Substitutions in a minibinder against a Kyrpidia HEPN domain protein

Target, a HEPN domain protein from Kyrpidia: MRSKESIDRGVGPTCAKHIPYKDISQIARKDVRYWIQEAYEDISTAYFLKRAGKRKLESAFFAHLAVEKAIKSLVAQNTHEVPPKIHNLVELAKRAGLHTTQDQREFLLMLNVYEIEGRYPAERAKILARTPDSRFEEILEKASGFIQWCTQRIK

Starting binder: MELTPETRRLKRIYRRKAERLLRKSDAGEISHDDFFSALYSFRKPGPQSPEDQRRALAKMDRLLENN

Folding the sequences together gives this model.
Amino acid sequence: MRSKESIDRGVGPTCAKHIPYKDISQIARKDVRYWIQEAYEDISTAYFLKRAGKRKLESAFFAHLAVEKAIKSLVAQNTHEVPPKIHNLVELAKRAGLHTTQDQREFLLMLNVYEIEGRYPAERAKILARTPDSRFEEILEKASGFIQWCTQRIK
Amino acid sequence: MELTPETRRLKRIYRRKAERLLRKSDAGEISHDDFFSALYSFRKPGPQSPEDQRRALAKMDRLLENN
Repeated sequence: MRSKESIDRGVGPTCAKHIPYKDISQIARKDVRYWIQEAYEDISTAYFLKRAGKRKLESAFFAHLAVEKAIKSLVAQNTHEVPPKIHNLVELAKRAGLHTTQDQREFLLMLNVYEIEGRYPAERAKILARTPDSRFEEILEKASGFIQWCTQRIK
Repeated sequence: MELTPETRRLKRIYRRKAERLLRKSDAGEISHDDFFSALYSFRKPGPQSPEDQRRALAKMDRLLENN
């Protein structure tokens, strides 16, 4: 059983050590709270799948999904509109009015490779074949750091 | 869109089904692609009603009922 105020986690065991949790009960806007909780759940799933050792591509797809939802929390906050139905992380960060560093922009561009919608299974196999194992570890570390950076901007 | 008791319950059901699907995928009973597609149906971004979530859970059920 989880505490009343704890963030719902994704599939698998606790991954709290990788993401500083914010007490989302203090976020007044329900839409902002929804998006960031979804992001936390998806990055937790990404860590769980990566640790299992057989699911590194699925882990990267969940990392992309988590970062997308974290940025969408800031789109909702900063524009007071429903975030657009796009998956391009650089475009979403622009819509949110975020001032990303060069390193953050390069990470978001690279992470766009793991966007799920519109990809056929053969494309997924090609991505897996060309992605070194060290890249998957880098993805999780940078995704967690970026989600933390987004969290610090939630009012 | 908000975190309601119904939404929390559906997420608990999702987590249980996802773990069962992971075991089937680890056993080779469903493909990695089918496993992932099922999870994504529930997790895809955007406003989802409880009805949308139930439809995603039904998709997971079809894979769990694999003959």

All structures and binding outcomes here came from computational prediction, and none was measured.

Candidate 1 was Glu2Asp/Pro45Trp. Binder Glu2 had formed a salt bridge with target Lys30, and loop residue Pro45 had nestled among target Trp35, Leu65, Glu68, Lys69 and His87. Judged against the reference, initially the starting binder, the pair greatly diminished predicted binding. Asp2 lost the bridge, Trp45 lay against target Lys85 and His87, and the binder shifted. The indole may have been too large for the proline's site.

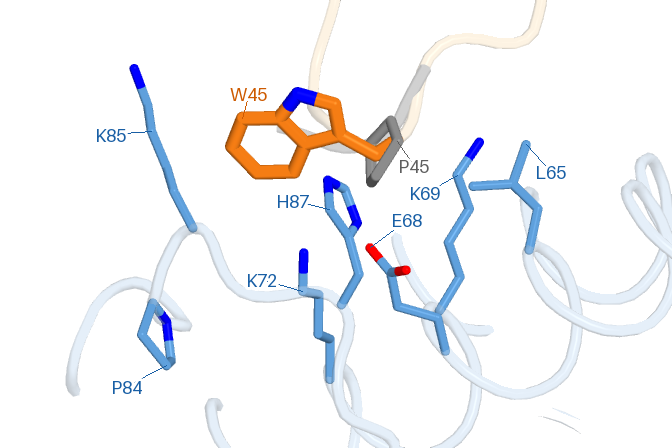
Pro45Trp near target Leu65, Lys85 and His87, with the old side chain gray, the new one orange and target residues blue. Here and below, any dashes link polar atoms that lie close in one sampled model; only those that persist from model to model count as bonds in the text.

Candidate 2, Glu2Leu/His32Phe, replaced Glu2 and the second-helix histidine that hydrogen-bonded to target Arg55 and Glu58. It amounted to a downgrade in predicted binding. Leu2 only grazed target Lys30, while Phe32 leaned on target Glu58 and Arg124. The larger, nonpolar ring perhaps fitted poorly among these charges.

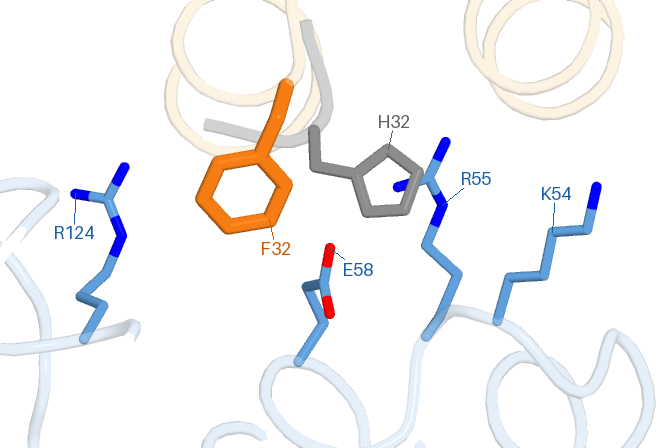
His32Phe with target Arg55, Glu58 and Arg124.

Candidate 3, His32Glu/Pro47Phe, changed the same histidine and a loop proline with no lasting target contact. Under these substitutions, predicted affinity went down. Glu32 formed a salt bridge with target Arg55, and Phe47 met target Tyr34. Placing an acid near target Glu58 may have outweighed those gains.

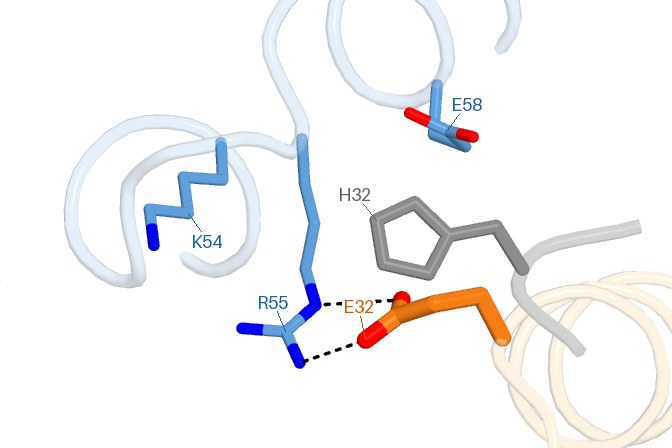
His32Glu with target Arg55 and Glu58.

Candidate 4 was Lys11Asn/Ser25Val, both in the first helix. Lys11 had bridged to target Glu38 and Glu41, and Ser25 had hydrogen-bonded to target Arg55. Against the reference, modelled binding was essentially unchanged, and the pair was not kept. Asn11 still touched Glu41, and Val25 brushed Arg55. Binder Arg15 picked up a salt bridge to Glu41, possibly compensating for the lysine.

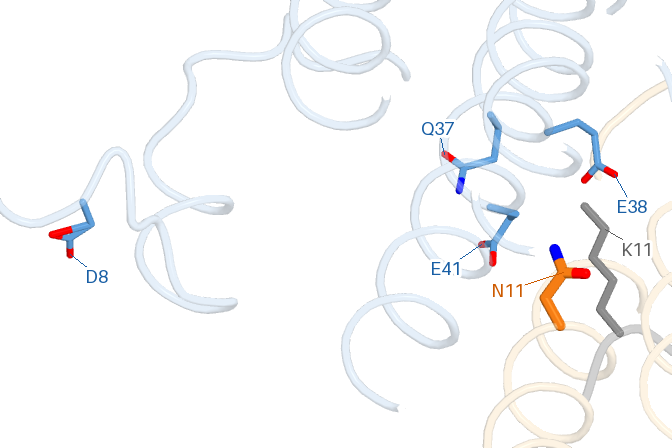
Lys11Asn with target Glu38 and Glu41.

Candidate 5 was Phe35Leu/Lys44Met. Second-helix Phe35 had rested on target Leu49, while loop residue Lys44 hardly reached target Lys69. This was a large downgrade in predicted binding. Leu35 touched target Arg55 instead of Leu49, and Met44 remained marginal. Loss of the aromatic's hydrophobic contact was a plausible cause, though the substitutions were not separated.

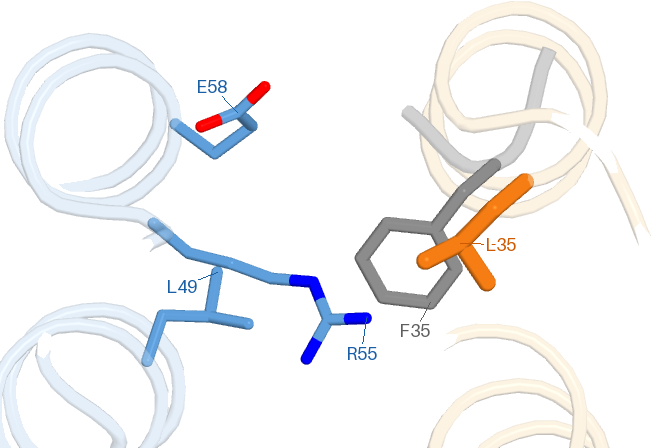
Phe35Leu with target Leu49 and Arg55.

Candidate 6, Arg8Lys/Arg15Tyr, altered the first helix, where Arg8 had no stable contact and Arg15 skimmed target Asp8 and Gly10. Computed affinity held about steady, and the reference stayed. Lys8 remained free and Tyr15 settled against target Asp8, suggesting that neither position bore much load.

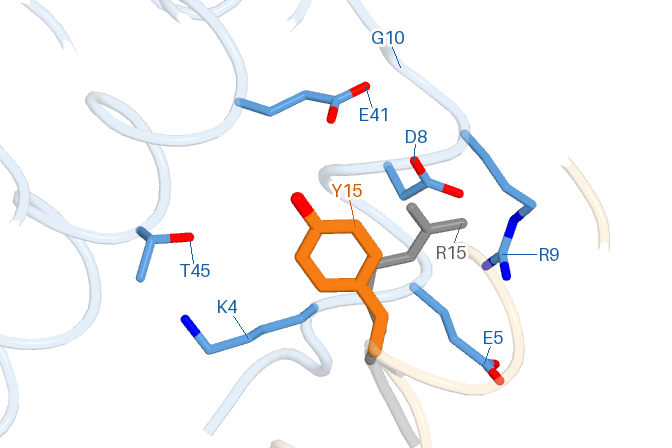
Arg15Tyr with target Asp8 and Gly10.

Candidate 7, Lys11Arg/Ala18Trp, replaced the lysine paired with target Glu38 and Glu41 and a first-helix alanine touching target Val11. Compared with the reference, predicted binding was much weaker. Arg11 bridged only to Glu38, and Trp18 met target Phe48. The contacts did not clearly explain the drop, although tryptophan may have crowded the helix face.

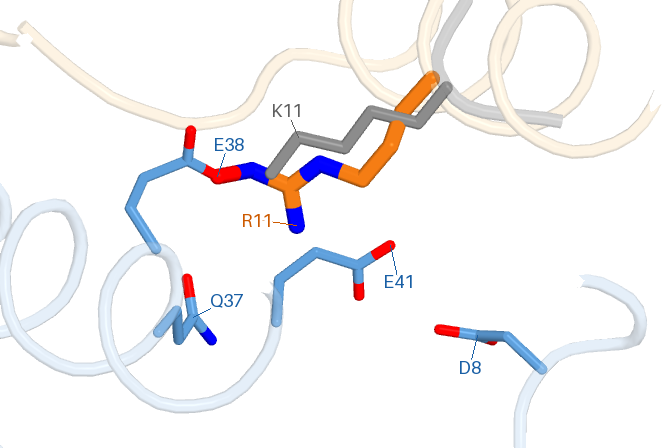
Lys11Arg with target Glu38 and Glu41.

Candidate 8 was His32Glu/Pro45Tyr. His32 had bonded to target Arg55 and Glu58, and Pro45 had sat by target Leu65 and His87. The model treated this as a downgrade to binding. Glu32 paired with Arg55 but lay close to the like-charged Glu58. Tyr45 hydrogen-bonded to target His64, yet the binder shifted and its Tyr40 left target Leu65, Ile116 and Glu117. The ring's new contacts may have come at the expense of the wider fit.

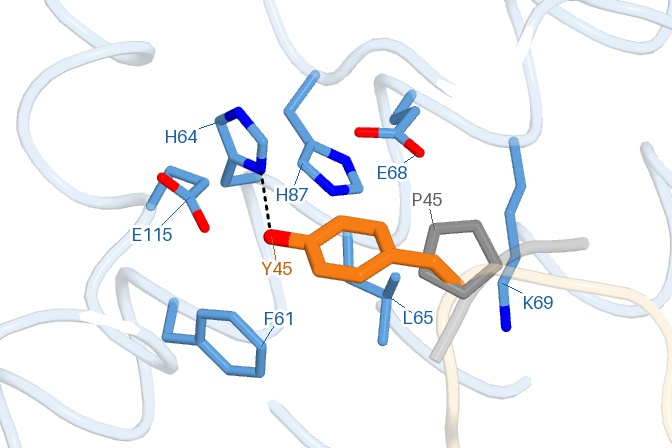
Pro45Tyr with target His64, Leu65 and His87.

Candidate 9 was Leu3Asp/Arg43Gln. Near the binder's N-terminus, Leu3 had touched target Gln37, while loop residue Arg43 had formed salt bridges with target Glu38, Glu41 and Asp42. Predicted affinity fell sharply. Asp3 hydrogen-bonded to Gln37, and Gln43 to target Asp42 and Thr45. A neutral amide probably could not replace a positive charge in this acidic cluster.

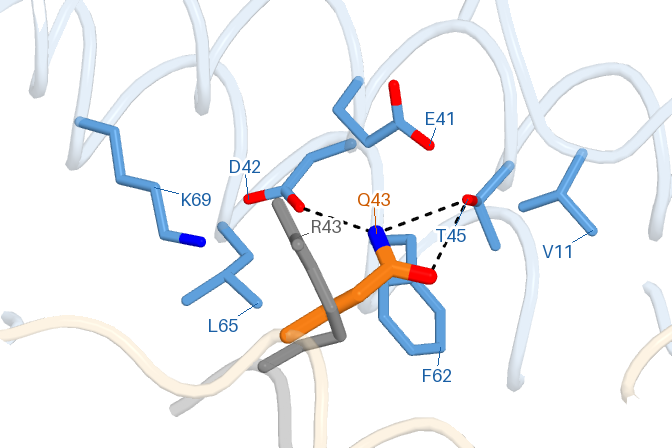
Arg43Gln with target Glu41, Asp42 and Thr45.

Candidate 10, Asp26Ser/Gly46Glu, replaced a first-helix aspartate paired with target Arg55 and a loop glycine grazing target Tyr34 and Trp35. Relative to the reference, it greatly diminished modelled binding. The binder adopted a different pose, with Ser26 disengaged and Glu46 bridging to target Lys72 beside the like-charged Glu68. Losing either the aspartate's anchor or the glycine's flexibility could have been responsible.

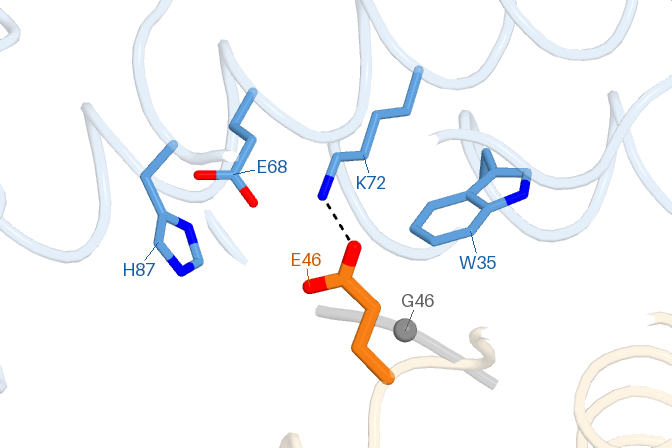
Gly46Glu with target Trp35, Glu68 and Lys72.

Candidate 11, Glu2Leu/His32Leu, again replaced the partners of target Lys30 and of target Arg55 and Glu58. It was roughly neutral for predicted binding and was not adopted. Leu2 reached target Asp31 and Tyr34, and Leu32 lay against Arg55 and Glu58. Differing from candidate 2 only at binder position 32, it showed leucine was better tolerated there than phenylalanine, perhaps through size or shape. The original polar bonds seemed replaceable.

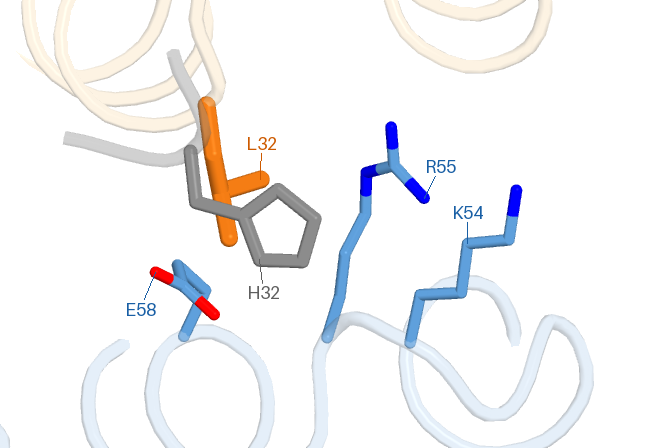
His32Leu with target Arg55 and Glu58.

Candidate 12 was Leu39Pro/Pro45Ala. Second-helix Leu39 had contacted target Phe62, and Pro45 had occupied the site between target Trp35 and His87. Expected affinity dropped steeply. Pro39 made no lasting contact, Ala45 touched only target Lys85, and the binder shifted. The new proline likely disturbed the helix, while removing the old one may have loosened the loop.

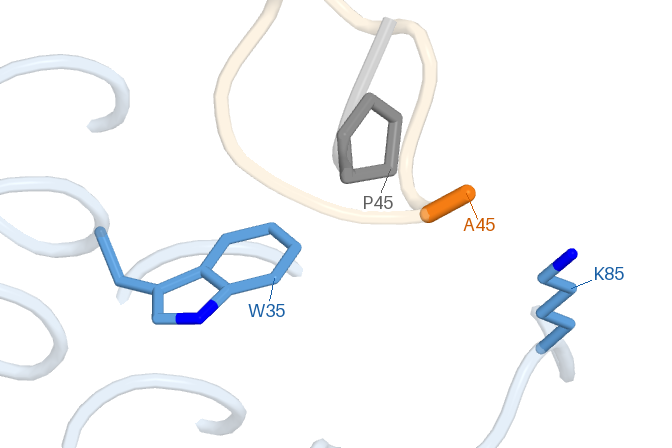
Pro45Ala with target Trp35 and Lys85, the old binder overlaid on the new pose.

Candidate 13 was Leu3Asn/Tyr40Trp. Leu3 had touched target Gln37, and second-helix Tyr40 had covered target Leu65 and Ile116 while hydrogen-bonding to Glu117. Predicted binding was about equal to that of the reference, which stayed. Asn3 hydrogen-bonded to Gln37, and Trp40 kept the hydrophobic contacts without the Glu117 bond, suggesting that the hydroxyl was dispensable.

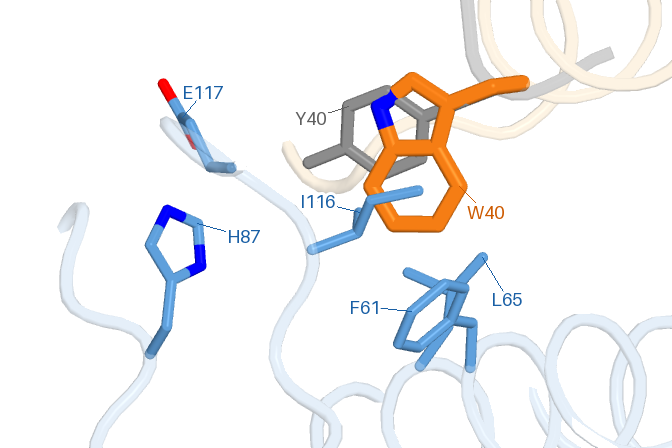
Tyr40Trp with target Leu65, Ile116 and Glu117.

Candidate 14, Leu3Val/Thr7Tyr, changed the leucine beside target Gln37 and a first-helix threonine with no stable contact. The pair was an upgrade to predicted binding and became the reference. Both new side chains met target Tyr34 and Gln37, and Tyr7 also contacted and hydrogen-bonded to target Glu38. The ring plausibly filled unused surface, although its effect was not isolated from the valine's.

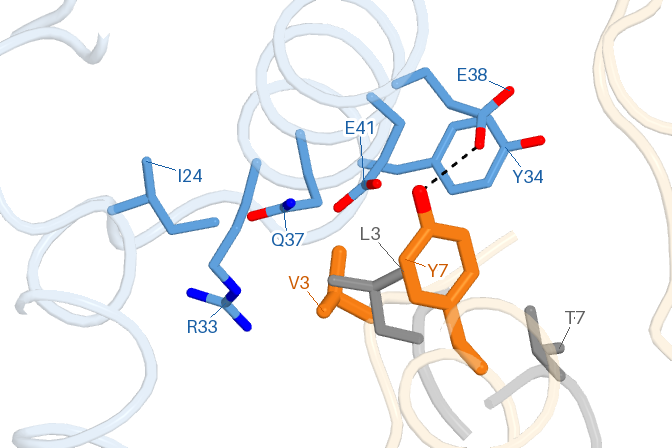
Leu3Val/Thr7Tyr with target Tyr34, Gln37 and Glu38.

Candidate 15 was Pro47Leu/Gln48Met, in the binder loop. In the new reference, Pro47 lay on target Trp35, and the Gln48 backbone hydrogen-bonded to target Tyr34. Computed affinity went down. Neither new residue held a contact, and binder Lys44 lost its backbone bond to target Lys69. The proline may have kept the loop in shape.

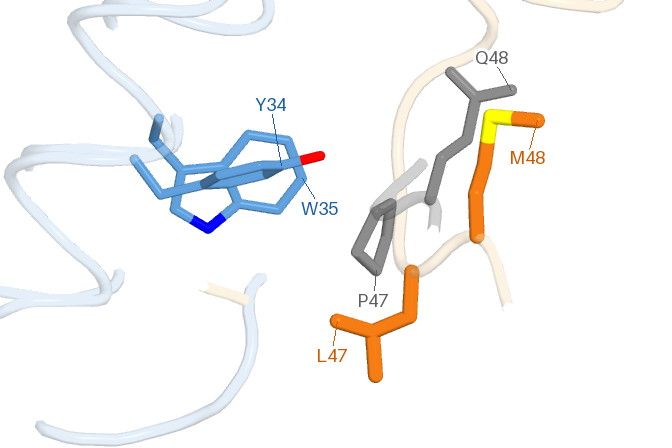
Pro47Leu/Gln48Met with target Tyr34 and Trp35.

Candidate 16, Glu2Tyr/Arg12Asn, replaced the partner of target Lys30 and a first-helix arginine without a steady contact. Judged against the reference, predicted binding was far weaker. Tyr2 moved to target Asp31 and Tyr34, Asn12 stayed free, and binder Val3 and Tyr7 lost target Gln37. Since Leu2 had been tolerated in candidate 11, the missing salt bridge was an unlikely full explanation. Disturbed N-terminal packing or a less stable helix may have contributed.

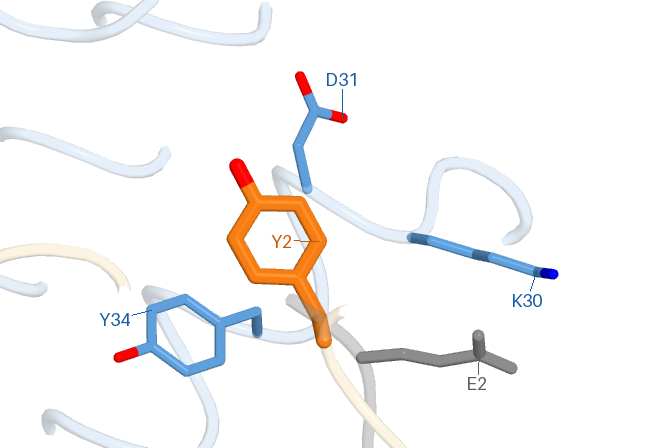
Glu2Tyr with target Lys30, Asp31 and Tyr34.

Candidate 17 was Lys11Gln/Tyr14Phe. In the reference, Lys11 bridged to target Glu41, and first-helix Tyr14 hydrogen-bonded to target Thr45. This counted as an upgrade in modelled binding and became the reference, retaining Leu3Val/Thr7Tyr. Gln11 still touched Glu41, while Phe14 only brushed Thr45. The contacts did not explain the gain, though binder Arg15 already paired with Glu41 and may have made the lysine redundant.

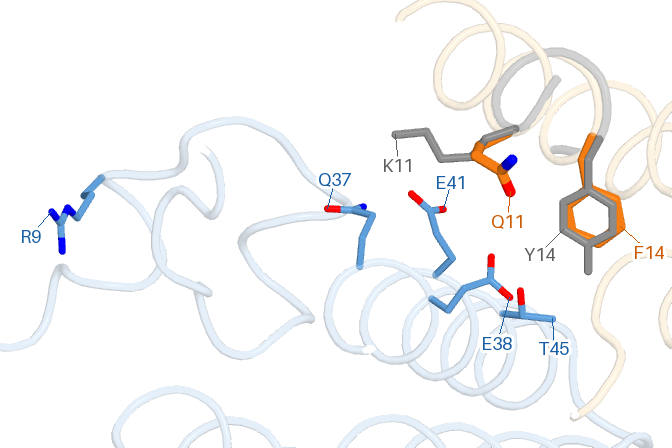
Lys11Gln/Tyr14Phe with target Glu41 and Thr45.

Candidate 18 was Leu22Lys/Arg43Gln. First-helix Leu22 had rested against target Phe48, Ala52 and Arg55, and Arg43 had bridged to target Glu38 and Asp42. Under these substitutions, predicted affinity declined. Lys22 touched only target Leu49, and Gln43 lay by target Phe61 and Leu65. Both a hydrophobic contact and the acidic anchorage were lost, and either could account for the result.

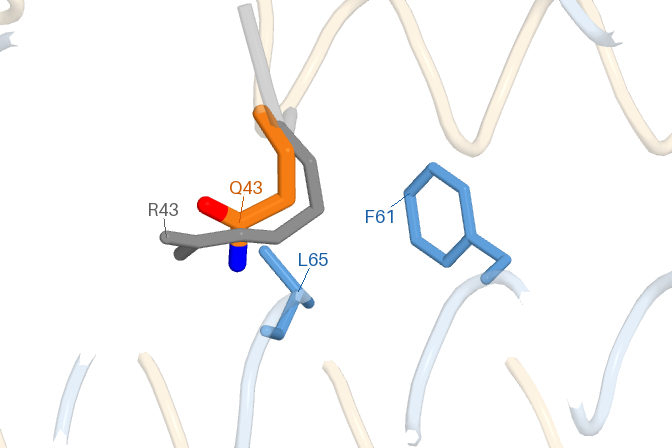
Arg43Gln with target Phe61 and Leu65, the old binder overlaid on the new pose.

The best design overall was candidate 17, carrying Leu3Val/Thr7Tyr/Lys11Gln/Tyr14Phe. It was predicted to bind far better than the starting binder, with a confidently modelled interface.

Final binder: MEVTPEYRRLQRIFRRKAERLLRKSDAGEISHDDFFSALYSFRKPGPQSPEDQRRALAKMDRLLENN

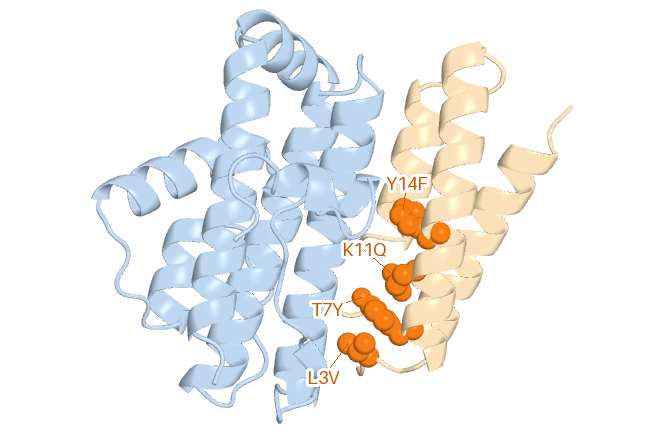
The final complex, with the target pale blue, the binder pale orange and side chains that differ from the start as orange spheres.

For this target, the predictions favored a hydrophobic center, with binder Leu22, Phe35, Phe36 and Leu39 covering target Phe48, Leu49, Phe61 and Phe62, and an aromatic at binder position 40 against target Ile116. Around it they favored Arg43 in the target's acidic cluster at Glu38 and Asp42, Asp26 facing target Arg55, and histidine or leucine at binder position 32. Toward the binder's N-terminus, they favored Val3 with Tyr7 over target Tyr34, Gln37 and Glu38, and neutral Gln11 with Phe14.

The predictions also favored keeping the binder's Pro45, Gly46 and Pro47 loop intact. They disfavored an acid or phenylalanine at binder position 32, tryptophan at 18, a charge at 22, proline at 39 and glutamine at 43. Because substitutions came in pairs, most of these preferences remained inferences.